User: How does this 64-residue minibinder sit on its target, a putative nickel-responsive regulator from Pseudomonadota?

Starting design: NNESEKKIKMAYKAFKKELKAFKKAVEKMEKDGEKISEEELAAMRANAQAAFLDWIEEIQKSKQ

Target: MQRLTFSLDDSLARQFDEFIAAKGYVNRSEAVRDLIRSRIGSVSLDAPQDGHHAEWCVANVSFVYDHREPTITTRVLDLQHDHHDLVVTSVHTYLDHDNCLETVVLRGPTDSVRAFADQLVALRGVRHGHAHFVPLNASGHAHRHSHGTPGAHVHLRPIN

Computed backbone of the complex, before any changes:
Amino acid sequence: MQRLTFSLDDSLARQFDEFIAAKGYVNRSEAVRDLIRSRIGSVSLDAPQDGHHAEWCVANVSFVYDHREPTITTRVLDLQHDHHDLVVTSVHTYLDHDNCLETVVLRGPTDSVRAFADQLVALRGVRHGHAHFVPLNASGHAHRHSHGTPGAHVHLRPIN
Amino acid sequence: NNESEKKIKMAYKAFKKELKAFKKAVEKMEKDGEKISEEELAAMRANAQAAFLDWIEEIQKSKQ
């Protein structure tokens, strides 16, 4: 374990402690580690550079739409069908008679996941669209799958 | 294996059936002005969404 030391002005330190309490972190160190992991993961996805690019990721894509509007509900489902290889699951939370919050969990190649997330949040009638990406590290062994297919079985783990 | 593939195919067929029914209802509302109750349309949407997730779940089970 490496030890890091840094200084914050008093105002920022108070805001950080309020943030820690509001989020339920045990201590400052836990909060700092989580922020660093989150930011490093975002840089890996957002700014591909000299070989520093997460090949795989998982994402939560959340958005709000009027679930009584047939056009938007059809498009949301069609997009998920068209990209079913990326969809792990989805959750619908009915906020009121008009509004549904939908969260879609995605997993796959980073460029594909990012492109699909962008399509979902850009749909007409979608509001409050947001995607949170977690980069994954591939580690694999060549071994047999349950389907009898020879080849590499890749285990996907969060980076950091 | 054969049982996993049969389950996946059956789940996909059920999903396509529900999606087709939902899309047909939407088309009738938009083109012909036919009245379909909000409750009936919501049920058709929910059925298609549930069938989609059942299909995805069968695929995920086959990867374990």
């Amino acid at each position: 374990m490496q030890r890091l030391t840094f200084s914050l002005d008093d105002s920022l330190a108070r805001q950080f402690d309020e943030f820690i309490a509001a989020k339920g972190y045990v201590n400052r160190s836990e909060a700092v580690r989580d922020l660093i992991r989150s930011r490093i993961g975002s840089v890996s996805l957002d700014a591909p550079q000299d070989g520093h690019h997460a090949e795989w990721c998982v994402a939560n894509v959340s958005f709000v739409y009027d679930h009584r509007e047939p056009t938007i509900t059809t498009r949301v489902l069609d997009l998920q069908h068209d990209h079913h290889d990326l969809v792990v699951t989805s959750v619908h939370t009915y906020l009121d008679h008009d509004n549904c919050l939908e969260t879609v969990v995605l997993r796959g190649p980073t460029d594909s996941v990012r492109a699909f997330a962008d399509q979902l949040v850009a749909l007409r009638g979608v509001r409050h669209g947001h995607a949170h990406f977690v980069p994954l590290n591939a580690s694999g062994h060549a071994h047999r799958h349950s389907h009898g297919t020879p080849g590499a079985h890749v285990h996907l783990r969060p980076i950091n | 294996n054969n049982e996993s593939e049969k389950k996946i195919k059956m789940a996909y067929k059920a999903f396509k059936k529900e999606l087709k029914a939902f899309k047909k209802a939407v088309e009738k509302m938009e083109k012909d002005g036919e009245k379909i109750s909000e409750e009936e349309l919501a049920a058709m949407r929910a059925n298609a969404q549930a069938a989609f997730l059942d299909w995805i779940e069968e695929i995920q089970k086959s990867k374990q």

Reply: Its first helix lies along a target helix, with Leu19 against target Leu77 and Lys23 forming a salt bridge to target Asp78. Its second helix sets Phe52, Trp55 and Ile56 around target His84 and also reaches the neighboring strands. All structures and binding changes here are computed predictions, not experimental observations.

User: With that as the template, what do Y12F, E38H and F52W do together?

Reply: The mutant is predicted to bind far worse, with no reliable placement. It removes the hydroxyl that bonds to target His81 and the charge that pairs with target Arg68, and enlarges a central ring. Any of these could be responsible.

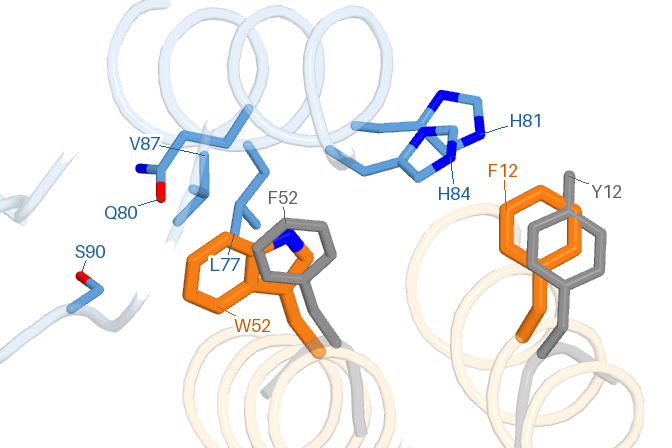
F52W and Y12F near target Leu77, His81 and His84, with old side chains gray, new ones orange and target residues blue. Only one of the repeated predictions is pictured each time, with dashes for its possible hydrogen bonds; the text goes by what most predictions agree on, which may be fewer bonds.

User: What about A42N?

Reply: It ranks about level, so the template stays. Binder Ala42 has no stable contact, and asparagine only grazes target His67, suggesting a peripheral position.

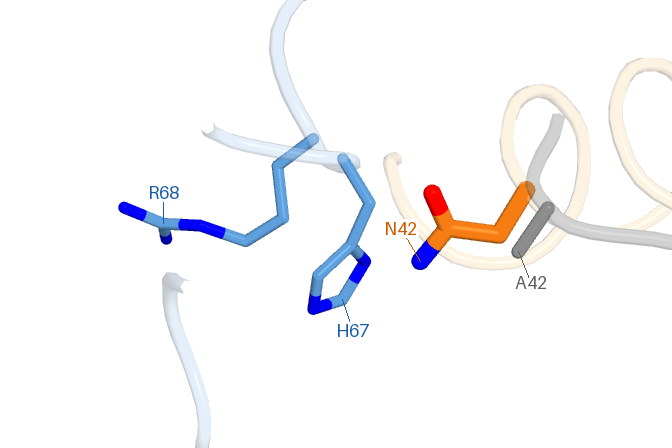
A42N beside target His67 and Arg68.

User: And K23R, Q49M and L53F?

Reply: These are predicted to impair binding severely. In the template, binder Lys23 pairs with target Asp78, binder Gln49 hydrogen-bonds to target His92, and binder Leu53 rests on target Thr89. The mutant cannot be placed confidently, and the substitutions' effects cannot be separated.

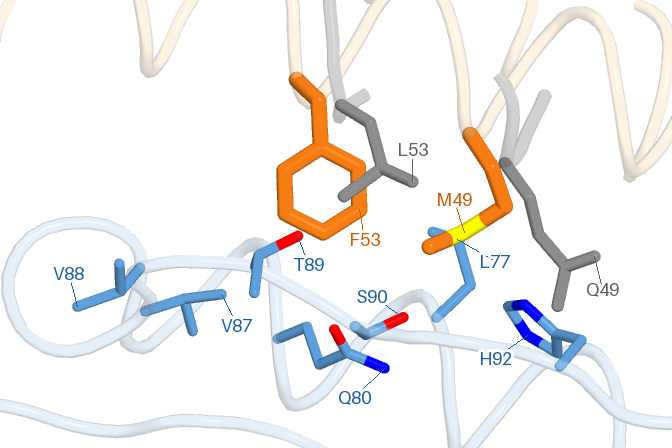
Q49M and L53F near target Leu77, Thr89 and His92.

User: What does E38Q do?

Reply: Predicted binding is essentially unchanged, and the template keeps Glu38. Glutamine still leans on target Arg68 without the salt bridge, so that charge pair seems to contribute little.

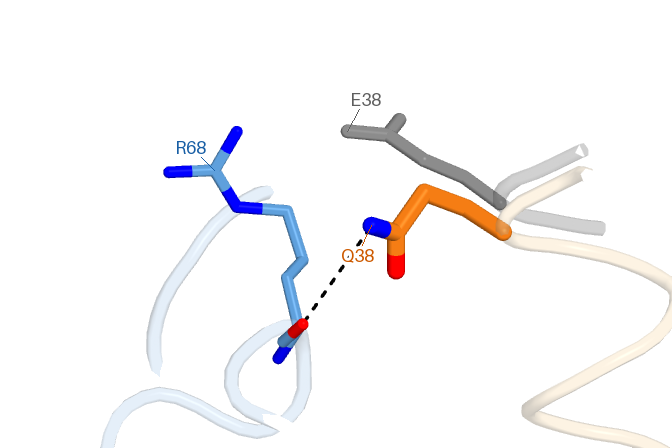
E38Q beside target Arg68.

User: How does I56T fare?

Reply: It ranks far lower. Binder Ile56 nestles against target His84 and Val88, whereas the mutant has no dependable bound arrangement. Threonine is also branched but is smaller and polar, so this patch probably needs hydrophobic bulk.

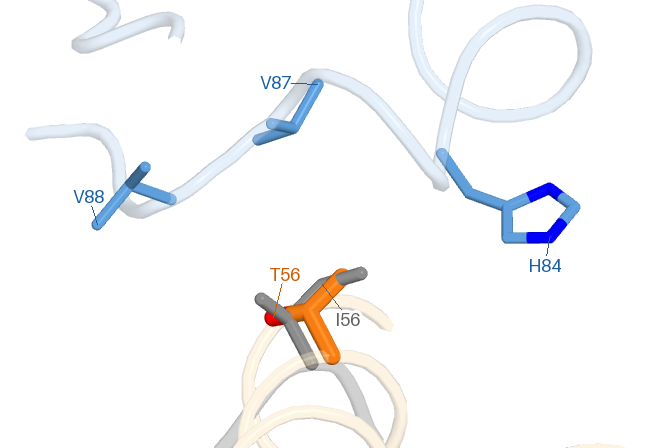
I56T near target His84, Val87 and Val88.

User: What about K16D, A48I and W55R?

Reply: This mutant is predicted to bind much worse, and its position is uncertain. Binder Lys16 and Trp55 both touch target His81 in the template, while binder Ala48 skims target Leu77. The reversed charge, added bulk or lost aromatic ring could each contribute.

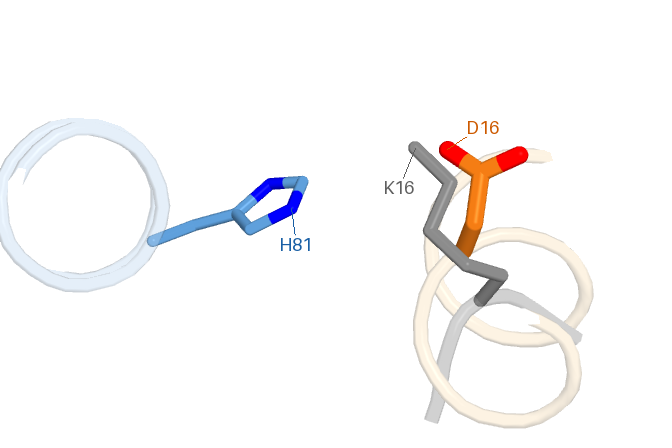
K16D beside target His81, with the mutant laid onto the template's pose.

User: And L53P?

Reply: It is predicted to improve binding and becomes the template. Leucine rests on target Thr89, while proline only brushes target Ser90. Meanwhile, binder Gln49 trades its hydrogen bond from target His92 to target Tyr65, and its packing from target Leu77 to target Thr73. Proline often bends a helix and might adjust the fit here, but the contacts do not clearly explain the gain.

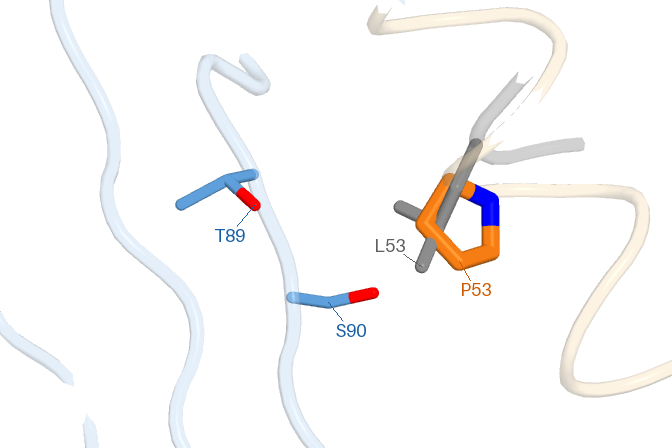
L53P near target Thr89 and Ser90.

User: What does L19P do?

Reply: The mutant ranks far lower than the Pro53 template. Binder Leu19 covers target Leu77, and with proline no convincing complex emerges. The substitution probably both removes hydrophobic packing and disturbs the first helix.

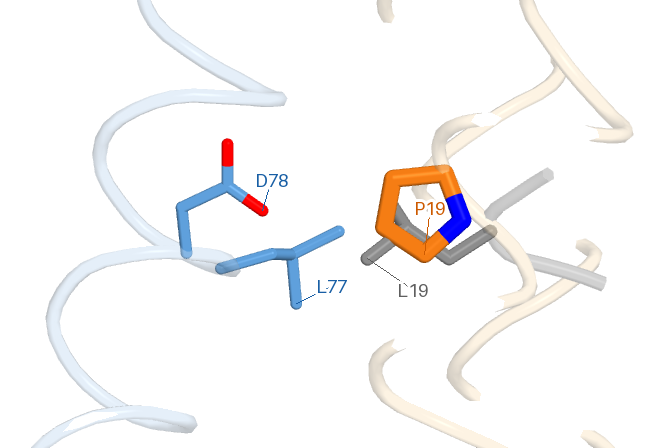
L19P near target Leu77 and Asp78, with the mutant laid onto the template's pose.

User: How about Q49L?

Reply: It is predicted to bind better and is carried forward. Glutamine's hydrogen bonds to target Tyr65 and Tyr94 go, but leucine keeps the packing against target Thr73 and His92, adds target Leu77, and makes a backbone hydrogen bond to target His92. Binder Phe52 also gains contact with target Leu77, so fuller nonpolar packing may outweigh the lost bonds in this template.

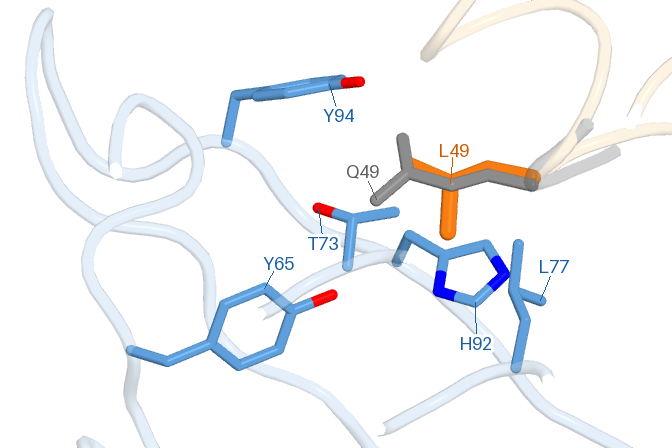
Q49L among target Tyr65, Thr73, Leu77, His92 and Tyr94.

User: And K23Y?

Reply: This substitution is predicted to impair binding. Lysine lies against target Thr74 and pairs with target Asp78. With tyrosine, the binder sits differently, and the new side chain meets target His67 through Pro70 and Thr73. The lost salt bridge may help hold the original alignment.

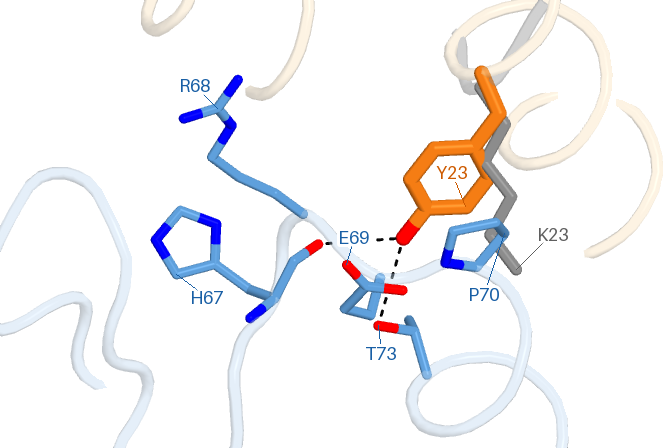
K23Y near target His67, Pro70 and Thr73, with the old binder laid onto the new pose.

User: What happens with F52Y?

Reply: The ranking hardly moves, so the template keeps Phe52. Both rings touch target Leu77 and Gln80. Tyrosine exchanges target Val87 for target Ser90 and hydrogen-bonds to the backbone of target Gln80, apparently an even trade.

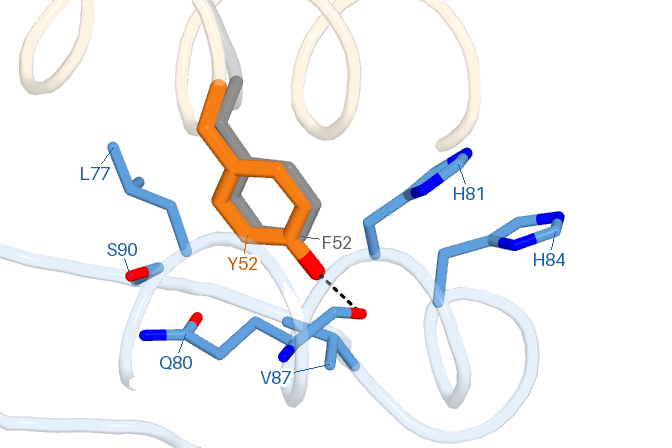
F52Y near target Leu77, Gln80, Val87 and Ser90.

User: And with Q60A?

Reply: The mutant is predicted to bind far worse. Binder Gln60 hydrogen-bonds to target Arg107 and the backbone of target Val87, while alanine makes no lasting contact. Binder Ile56 also loses target Val87, and binder Leu49 its backbone bond, so glutamine may steady this particular template.

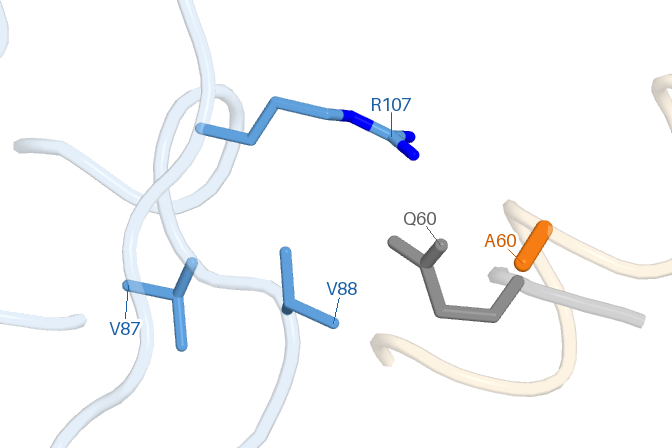
Q60A near target Val87, Val88 and Arg107.

User: What do A14I, F22Y and A46V do?

Reply: Together they rank higher, and all enter the template. At binder position 22, tyrosine keeps target Thr74 but touches target Pro70 in place of Thr73. Binder position 14 stays off the interface, and 46 still just grazes target Tyr94. Elsewhere, binder Arg45, Phe52 and Pro53 gain contacts with target Arg68, His84 and His92 respectively, while binder Leu49 loses its backbone bond. No single substitution can be credited.

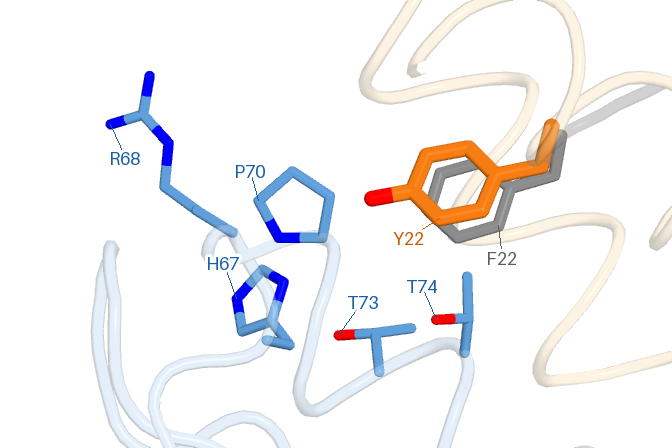
F22Y near target Pro70, Thr73 and Thr74.

User: What about V26M, L49S and Q60R?

Reply: Predicted binding stays about the same, and the template stands. Methionine, like valine, touches target Pro70. Serine keeps target His92 but loses target Thr73 and Leu77, and arginine gives up glutamine's contact, now with target Val88. New contacts from binder Glu38 to target Arg68 and binder Phe52 to target His81 may compensate, though the tolerance is not fully explained.

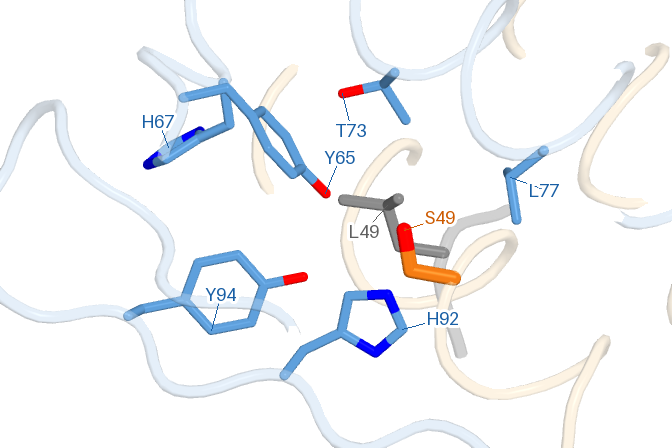
L49S near target Thr73, Leu77 and His92.

User: And L19F, R45G and L49Q?

Reply: This mutant ranks alongside the template and is not adopted. Phenylalanine extends from target Leu77 to target Thr74 and Asp78, and glutamine trades target Leu77 for hydrogen bonds to target Tyr65 and Tyr94. Glycine loses arginine's contacts with target His67, Arg68 and Thr73, but binder Glu39 and Ala42 now engage target Arg68. Gains and losses may cancel.

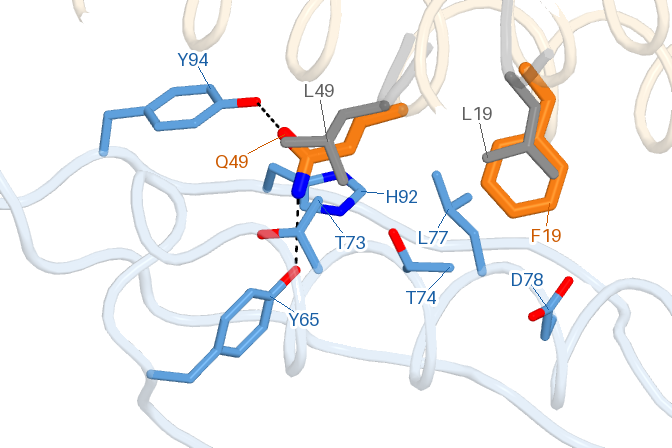
L49Q and L19F near target Tyr65, Thr74, Leu77, Asp78 and Tyr94.

User: How do R45L, W55H and I56E fare?

Reply: They are predicted to impair binding greatly, leaving no trustworthy placement. Leucine cannot make arginine's hydrogen bonds to target His67, histidine offers target His81 and His84 a smaller ring, and glutamate brings charge to the site facing target Val87 and Val88. That change fits the lesson of I56T but is not isolated here.

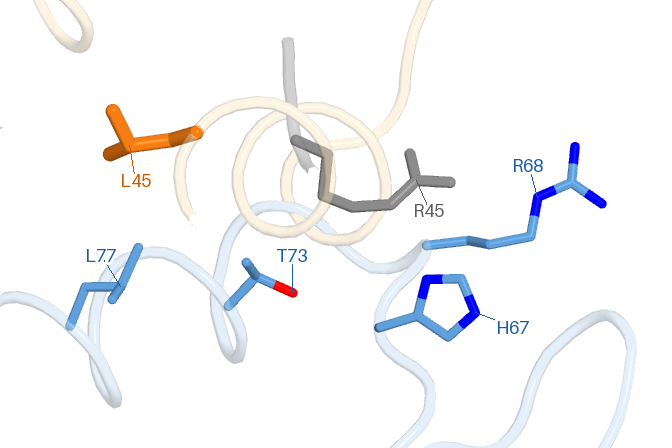
R45L near target His67, Arg68 and Thr73, with the mutant laid onto the template's pose.

User: What does R45V do alone?

Reply: It ranks far lower. Binder Arg45 hydrogen-bonds to both the backbone and side chain of target His67, which valine's side chain cannot do, and the mutant finds no reliable fit. Since glycine is tolerated alongside other substitutions, lost bonds may not be the whole cause. Valine's branching might also suit this helical site poorly.

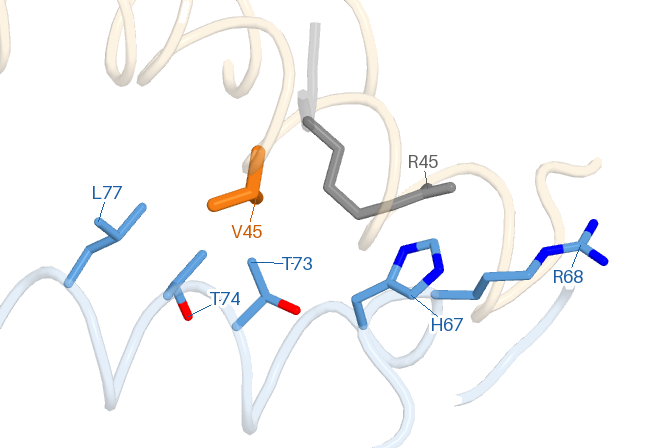
R45V near target His67, Arg68 and Thr73, with the mutant laid onto the template's pose.

User: Which design is best overall?

Reply: The one carrying A14I, F22Y, A46V, Q49L and L53P. It is predicted to bind far better than the start, with a confidently modelled interface.

Its sequence: NNESEKKIKMAYKIFKKELKAYKKAVEKMEKDGEKISEEELAAMRVNALAAFPDWIEEIQKSKQ

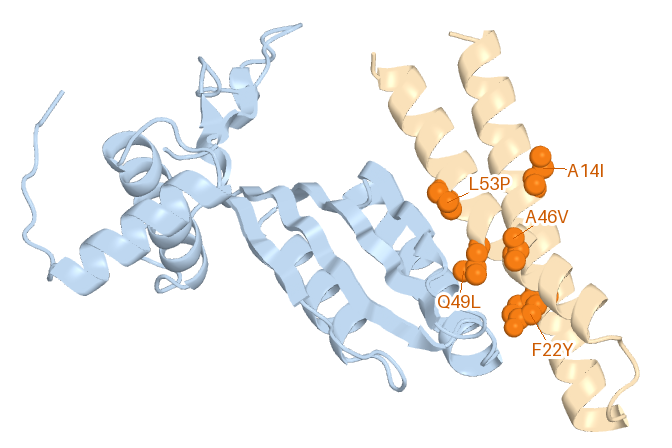
The whole final complex, with the target pale blue, the binder pale orange and side chains that differ from the start as orange spheres.

User: So what does this target want from a binder?

Reply: The predictions favor a nonpolar center. Binder Leu19, Leu49 and Phe52 cover target Leu77, binder Trp55 lies against target His81 and His84, and binder Ile56 meets target Val87 and Val88. Hydrophobic bulk looks especially important at binder position 56. Position 52 accepts phenylalanine or tyrosine, and 49 prefers leucine to glutamine in isolation, though polar residues pass in combination.

Around that center, they favor binder Lys23 opposite target Asp78, binder Arg45 beside target His67, and binder Gln60 near target Val88, although 45 and 60 can change along with other positions. They also favor binder Pro53 and, as a group, Ile14, Tyr22 and Val46.

In the binder, they argue against proline at 19, tyrosine at 23, valine at 45, a small polar residue at 56 and alanine at 60.